# Nanobody mutations against human CHCHD7

The target was human coiled-coil-helix-coiled-coil-helix domain-containing protein 7 (CHCHD7).

Target sequence: MPSVTQRLRDPDINPCLSESDASTRCLDENNYDRERCSTYFLRYKNCRRFWNSIVMQRRKNGVKPFMPTAAERDEILRAVGNMPY

Starting nanobody, numbered sequentially along the chain: EVQLVESGGGLVQPGRSLTLSCAASGFTFSSYAMGWYRQAPGKQRELVAAIYSGSTLYADSVKGRFTISRDNAKNSIYLQMNSLRPEDTALYYCAAPEYDWDTYFDELGYDYWGQGTQVTVSS

Structure prediction before any mutation:
């Protein structure tokens, strides 16, 4: 079984890796001034909120895996049209 | 509404032990990742330990001395802190993400935080 760290960086498991990384990078680049990074934090929060709505829908319909894989997420985002986060 | 309440902090001598508790409400407790963070004055908040499903994660500085555990019947997590050192002095926080699939274990991935319980290790 892969380690917890490896699973946390697996794009099929974690949909918001880019947003998490961007938020951390902003903090590093701005001496941890959180106010300067609020836009990145909001995107990260919105990303998690959006994919939670999809997980909830898939749980309701019995569609597995409940968190869509990276490929499935690409298809979902194309169908939505505009980036939801 | 999610609420997290820490308890069990205090003043202890080096080498002694403490057990911290975090009582949680407002979510399906057993499905969620949960963690302990700590913040010493003038320092960044740092992860101490996390528990997710059957797996645990510890900061290198506490491995072998601290144990995180979960009691689903009491909706609580615990931090057993053995062999305490002055550098363990900090305000200790319990934290949880908003969503049960959320296992990022970075500080920004935890959406709910308790008020903290103070641990002071001093001769």
């Amino acid at each position: 079984m892969p380690s917890v760290t490896q699973r946390l960086r697996d794009p099929d498991i974690n949909p918001c890796l880019s947003e998490s990384d961007a938020s951390t990078r902003c903090l590093d680049e701005n001496n941890y001034d959180r106010e300067r990074c609020s836009t990145y934090f909001l995107r990260y929060k919105n990303c998690r909120r959006f994919w939670n709505s999809i997980v909830m829908q898939r749980r309701k319909n019995g569609v597995k895996p409940f968190m869509p894989t990276a490929a499935e997420r690409d298809e979902i985002l194309r169908a939505v049209g505009n980036m939801p986060y | 509404e999610v609420q997290l309440v820490e308890s069990g902090g205090g003043l202890v001598q080096p080498g002694r032990s403490l057990t911290l508790s975090c009582a949680a409400s407002g979510f399906t407790f057993s499905s969620y990742a949960m963690g302990w963070y700590r913040q010493a004055p003038g320092k960044q908040r740092e992860l101490v330990a996390a528990i997710y499903s059957g797996s645990t994660l510890y900061a290198d500085s506490v491995k072998g001395r601290f144990t995180i555990s979960r009691d689903n019947a009491k909706n609580s997590i615990y931090l057993q802190m053995n062999s305490l050192r002055p550098e363990d002095t900090a305000l200790y926080y319990c934290a949880a993400p908003e969503y049960d699939w959320d296992t990022y274990f970075d500080e920004l991935g935890y959406d709910y935080w308790g008020q903290g319980t103070q641990v002071t290790v001093s001769s």

All structures and changes in binding described here were computed, and none was measured.

## Tyr99Phe and Asp102Gly

Both mutations fell in the binder's CDR3 loop. Tyr99 lay against target Arg48, Arg49 and Asn52, and Asp102 formed a salt bridge with Arg48. The mutant was predicted to engage the target about as tightly as the starting design, which was kept.

Phe99 retained the tyrosine's contacts and added target Lys45, while Gly102 only grazed target Arg59. The pose shifted: binder Glu98 gained a salt bridge with Lys45, and binder Trp101 lost its hydrogen bond to target Asn52, among other changes. An aromatic ring seemed sufficient at position 99, although gains and losses may have cancelled.

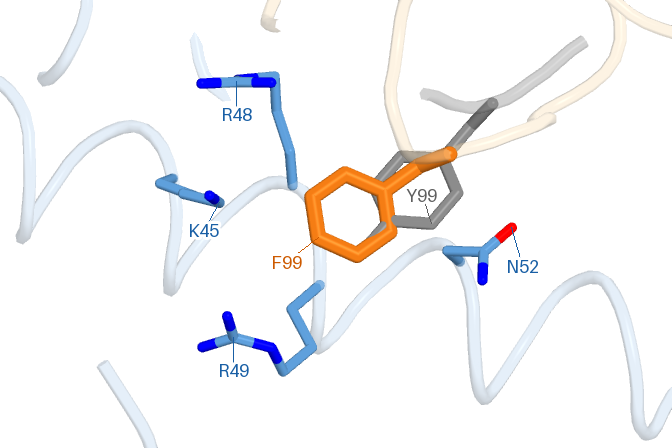
Tyr99Phe beside target Lys45, Arg48, Arg49 and Asn52, with the old side chain gray, the new one orange and target residues blue. Dashes in these pictures mark polar contacts in a single prediction; the description keeps to bonds found in a majority of the models.

## Asp100Ser and Asp102Gly

This mutant replaced the CDR3 aspartates that formed salt bridges with target Arg59 and Arg48, respectively. The modelled interaction was essentially unaffected, and the starting design stayed.

Ser100 made no stable contact, and Gly102 brushed target Leu8 and Asn14. The binder shifted again, bringing its Phe105 against target Arg9. Neither salt bridge appeared essential, perhaps because pairing charges repays little more than the cost of stripping away their water.

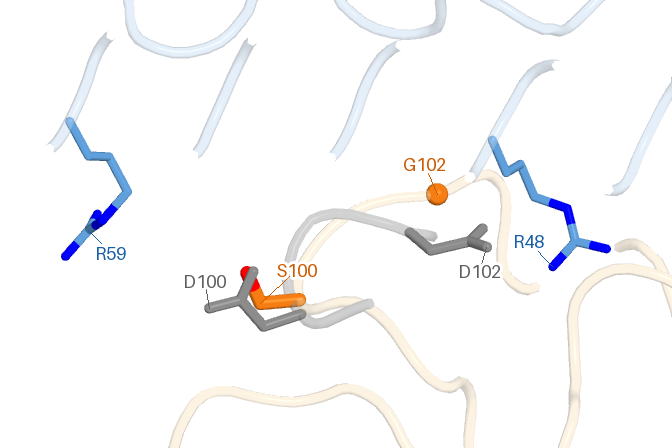
Asp100Ser and Asp102Gly with target Arg48 and Arg59.

## Asp102Asn

Binder Asp102, the salt-bridge partner of target Arg48, was changed alone to its neutral amide. Predicted affinity went up slightly, and this mutant became the best design so far.

Asn102 kept only a faint contact with Arg48. Binder Asp111 also paired with that arginine, so another carboxylate may have been unnecessary, and an amide is easier to desolvate.

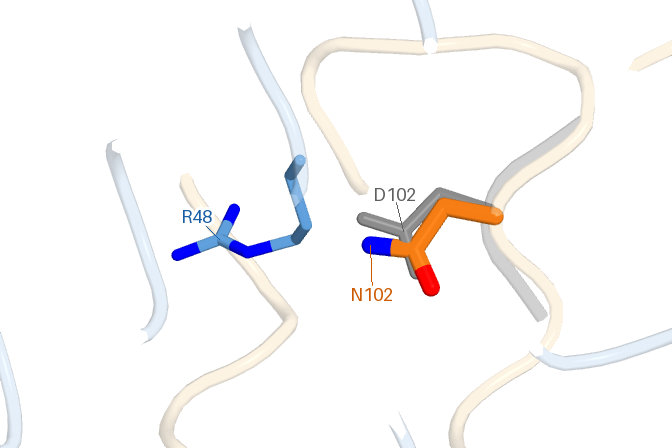
Asp102Asn with target Arg48.

## Asn102Gly and Thr103Val

In CDR3, Asn102 lightly touched target Arg48, and Thr103 hydrogen-bonded to target Asn14. Placed in the best design so far, glycine and valine at these positions shifted predicted binding unfavorably and were dropped.

Gly102 grazed target Ile13. Val103 rested against target Leu8 and made a backbone hydrogen bond to Asn14, but neighboring binder Tyr104 lost its hydrogen bond to the backbone of target Cys16. Removing the threonine hydroxyl next to a flexible glycine may have unsettled this stretch of loop.

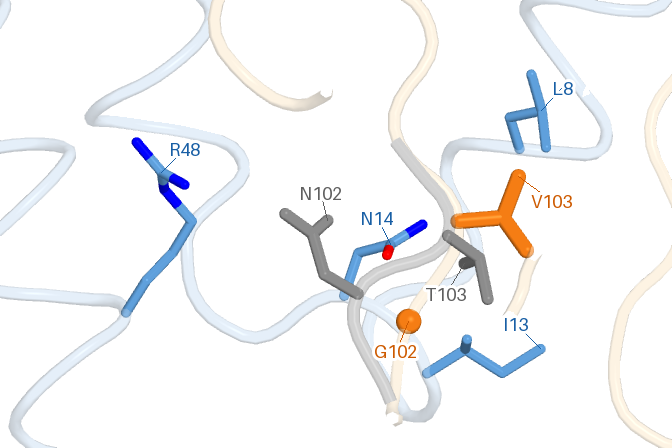
Asn102Gly and Thr103Val with target Leu8, Ile13, Asn14 and Arg48.

## Asn102Gly and Tyr104Phe

Asn102Gly was next paired with removal of the hydroxyl from CDR3 Tyr104. That tyrosine contacted target Asn14, Cys16, Leu17 and Tyr44 and hydrogen-bonded to the Cys16 backbone. The mutant was expected to bind about as tightly as the best design so far, and it was not adopted.

Phe104 exchanged those contacts for target Leu8, which Gly102 also brushed, and binder Trp101 lost contact with target Val55. The hydrogen bond therefore seemed dispensable, possibly because the ring found other hydrophobic surface.

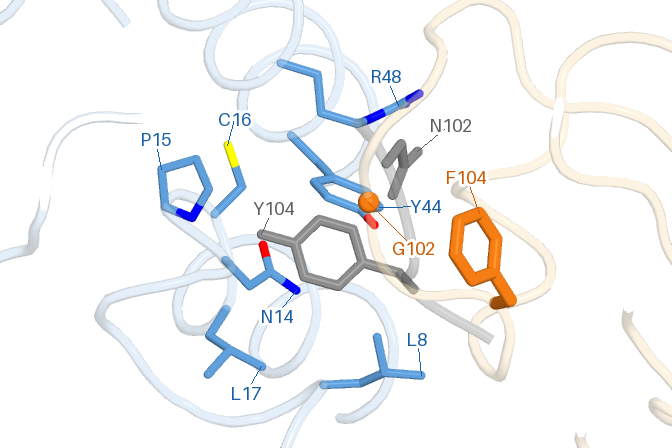
Asn102Gly and Tyr104Phe with target Leu8, Asn14, Cys16, Leu17, Tyr44 and Arg48.

## Asn102Gly and Tyr104Leu

With Asn102Gly again present, binder Tyr104, beside target Cys16 and Tyr44, became an aliphatic leucine. The predicted interaction was probably disfavored, and the mutant was set aside.

Leu104 contacted target Leu8, Asn14 and Leu17, while Gly102 skimmed target Leu8, Ile13 and Asn14. Binder Trp101 again lost target Val55. This mutant differed from the preceding one only at position 104, which tentatively suggested that a flat aromatic ring suited the site better than a branched chain.

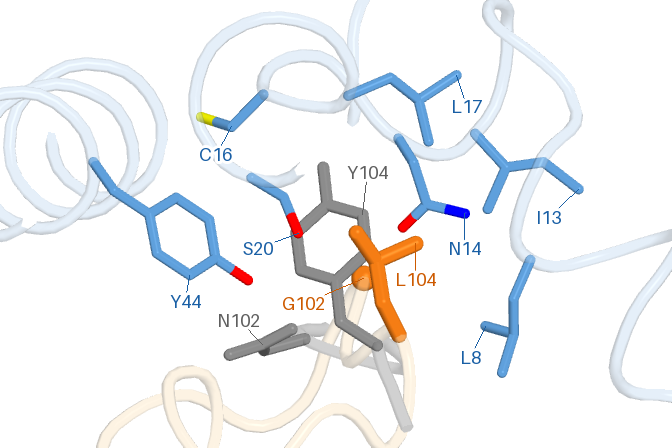
Asn102Gly and Tyr104Leu with target Leu8, Ile13, Asn14, Cys16, Leu17 and Tyr44.

## Asn102Gly and Leu108Val

Here Asn102Gly accompanied a shortening of CDR3 Leu108, which nestled among target Ser23, Leu27, Phe41 and Tyr44 and made a backbone hydrogen bond to target Arg48. Predicted affinity fell sharply, and the mutations were discarded.

The binder could not be placed reliably, so no new contacts could be read. Valine is shorter and branches closer to the backbone, and it may have failed to fill this largely hydrophobic patch. The milder results of earlier Gly102 mutants pointed toward Leu108Val, although it was not tested alone.

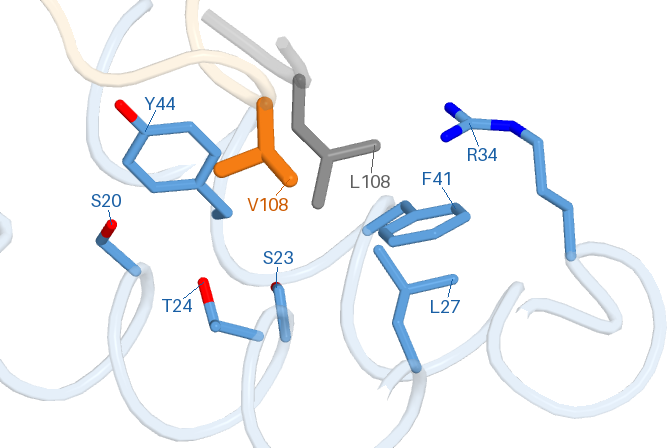
Leu108Val with target residues including Ser23, Leu27, Phe41 and Tyr44.

## Tyr52Glu and Ala96Lys

Charges were introduced at binder Tyr52 in CDR2 and Ala96 at the base of CDR3, neither of which had a steady target contact. Together they shifted computed binding favorably, and they joined Asn102 in the best design so far.

Glu52 formed a salt bridge with target Arg7, while Lys96 made no lasting contact. The new charge pair offered one explanation, and an indirect effect of Lys96 on the shape of CDR3 offered another. This mutant could not distinguish them.

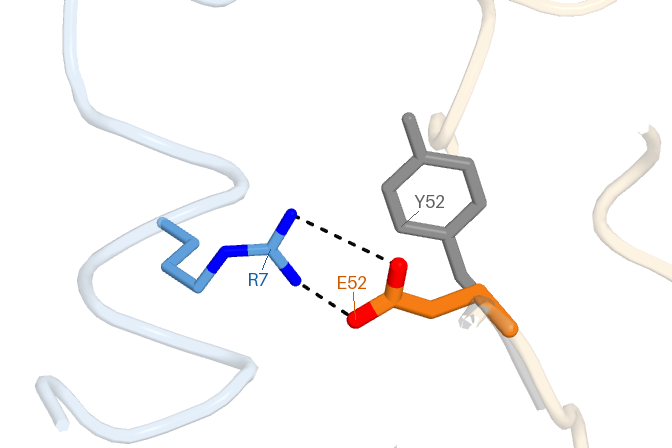
Tyr52Glu with target Arg7.

## Tyr110Met

CDR3 Tyr110, which had no stable contact with the target, became methionine. The mutant was predicted to engage the target more tightly than the best design so far, and it took that place.

Met110 made no stable contact either, so the contacts did not explain the gain. A slimmer, more flexible side chain might have helped the loop settle.

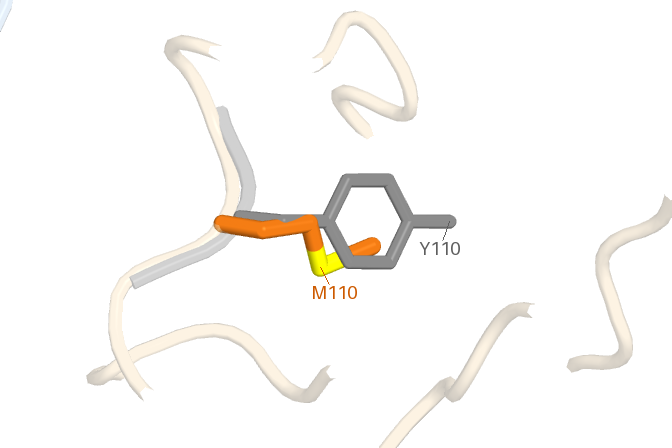
Tyr110Met, with no target residue close enough to be drawn.

## Glu52Tyr, Asn102Gly and Met110Tyr

This mutant restored the binder's tyrosines at Glu52, which paired with target Arg7, and at Met110, which had no steady partner. Glycine also replaced Asn102 near target Arg48. The modelled interaction was about unchanged, and the best design so far was retained.

Tyr52 now lay against target Val4 and Leu8, Gly102 grazed target Leu8 and Asn14, and Tyr110 found no steady contact. Hydrophobic packing at position 52 may have substituted for the salt bridge. The contacts did not show why giving up Met110 carried no net cost here.

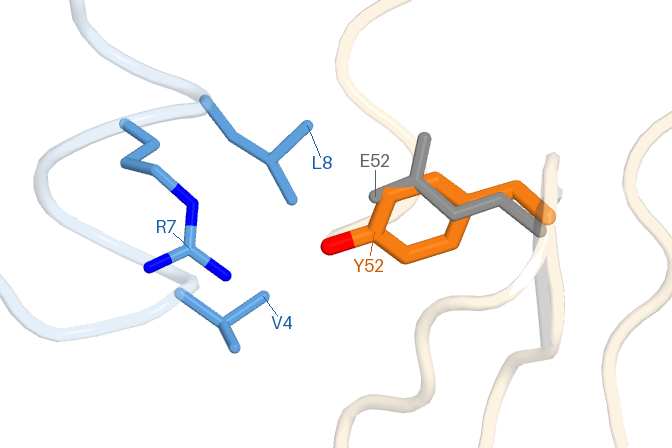
Glu52Tyr with target Val4, Arg7 and Leu8.

## Glu52Tyr and Asn102Ala

With Met110 left in place, binder Glu52 again gave up its salt bridge with target Arg7, and Asn102, at the edge of target Arg48, became alanine. Predicted affinity stayed roughly flat, and neither mutation was carried forward.

Tyr52 again contacted target Val4 and Leu8, and Ala102 had no consistent partner. This supported the idea that position 52 could use either charge pairing or aromatic packing, and that position 102 contributed little directly.

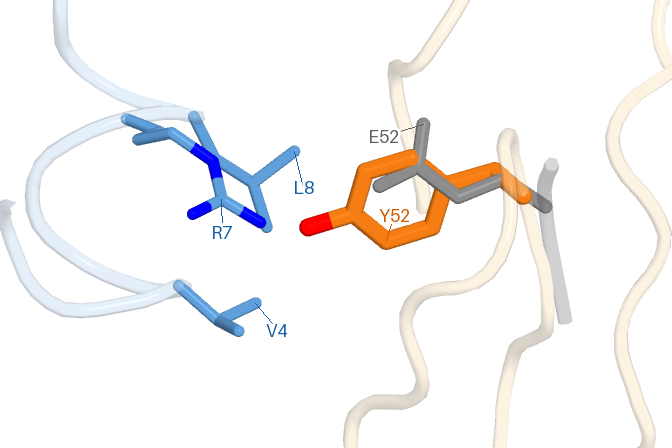
Glu52Tyr beside target Val4, Arg7 and Leu8.

## Lys96Ala, Asn102Gly and Met110Tyr

Binder Lys96 and Met110, both without steady target contacts, were reverted, and Asn102, near target Arg48, became glycine. These mutations shifted predicted binding very unfavorably and were rejected.

None of the new residues held a target contact, yet binder Glu107 lost its salt bridge with target Arg34, suggesting an indirect change in CDR3. Gly102 and Tyr110 had been tolerated together alongside Tyr52 and Lys96. That made Lys96 a plausible support for the loop, although the two mutants also differed at position 52.

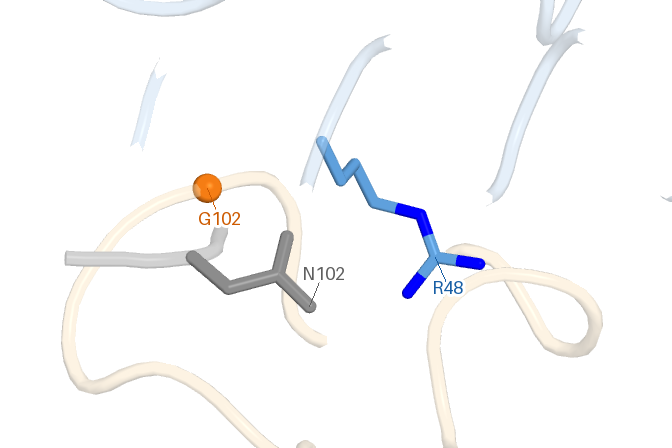
Asn102Gly with target Arg48.

## Leu57Ala and Trp101Asp

CDR2 Leu57 touched target Val4. CDR3 Trp101 lay among target Pro15, Arg48, Asn52, Val55 and Met67 and hydrogen-bonded to that asparagine. The binder bearing alanine and aspartate there was predicted to engage the target less tightly than the best design so far, and it was dropped.

Ala57 still reached Val4, but Asp101 retained only Val55. New hydrogen bonds elsewhere, to target Tyr32, Arg59 and Arg7, apparently did not compensate. Replacing a broad indole with a small charged group was the likelier cause, though the mutations were not separated.

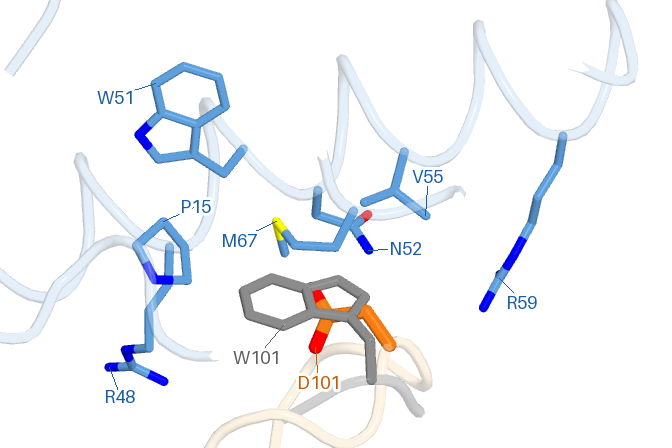
Trp101Asp with target residues including Pro15, Arg48, Asn52, Val55 and Met67.

## Ala50Met, Glu52Ser and Asn102Gly

In CDR2, Ala50, which had no steady target contact, was enlarged, and Glu52, the partner of target Arg7, was shortened to serine. Asn102Gly accompanied them in CDR3. The predicted interaction was strongly disfavored, and the mutant was not kept.

Met50 grazed target Leu8, Ser52 held no contact, and Gly102 brushed target Arg59. The pose shifted, bringing binder Leu57 against target Arg7 and Leu8 but breaking the bonds from binder Trp101 to target Asn52 and from binder Glu107 to target Arg34. Serine offered neither glutamate's charge nor tyrosine's surface, and methionine may have crowded the loops. Either could have contributed, as could the glycine.

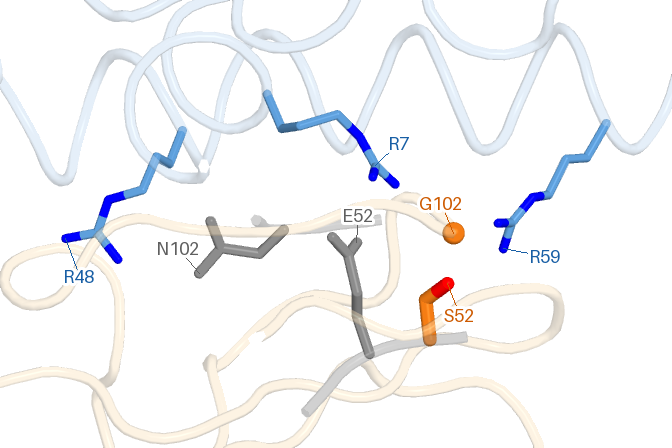
Glu52Ser and Asn102Gly with target Arg7, Arg48 and Arg59.

## The design with Tyr52Glu, Ala96Lys, Asp102Asn and Tyr110Met

The best design overall carried these four mutations. It was predicted to bind far better than the starting nanobody, with a confidently modelled interface.

Final sequence: EVQLVESGGGLVQPGRSLTLSCAASGFTFSSYAMGWYRQAPGKQRELVAAIESGSTLYADSVKGRFTISRDNAKNSIYLQMNSLRPEDTALYYCAKPEYDWNTYFDELGMDYWGQGTQVTVSS

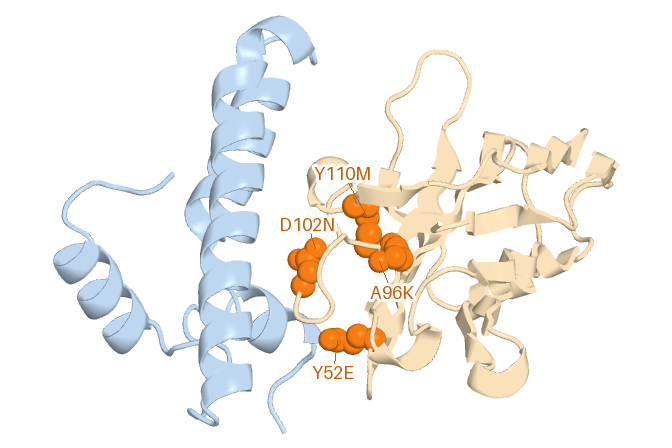
The whole final complex, with the target pale blue, the binder pale orange and the side chains that differ from the start as orange spheres.

The predictions favored an interface carried mainly by CDR3. Its apparent anchors were a large aromatic at binder position 101, against target Pro15, Arg48, Asn52, Val55 and Met67, and a leucine at 108, against target Ser23, Phe41 and Tyr44. An aromatic ring was probably preferred at binder position 104, and phenylalanine was tolerated both there and at 99.

Around these sat polar contacts: binder Thr103 with target Asn14, Asp106 with target Ser20 and Tyr44, Glu107 with target Arg34, and Asp111 with target Arg48. Those acids were never mutated, but loss of the Glu107 bridge accompanied large predicted losses. By contrast, the binder's salt bridges from positions 100 and 102 seemed dispensable, and neutral asparagine was slightly favored over aspartate at 102. Binder position 52 appeared to accept either glutamate facing target Arg7 or tyrosine against target Val4 and Leu8.

The predictions also favored keeping Met110 and probably Lys96 in the binder, although neither steadily touched the target. They disfavored mutants that shortened Leu108, put a small acid at 101, combined Gly102 with Val103, or combined a bulky residue at 50 with serine at 52. Each of those cautions came from mutations made in combination.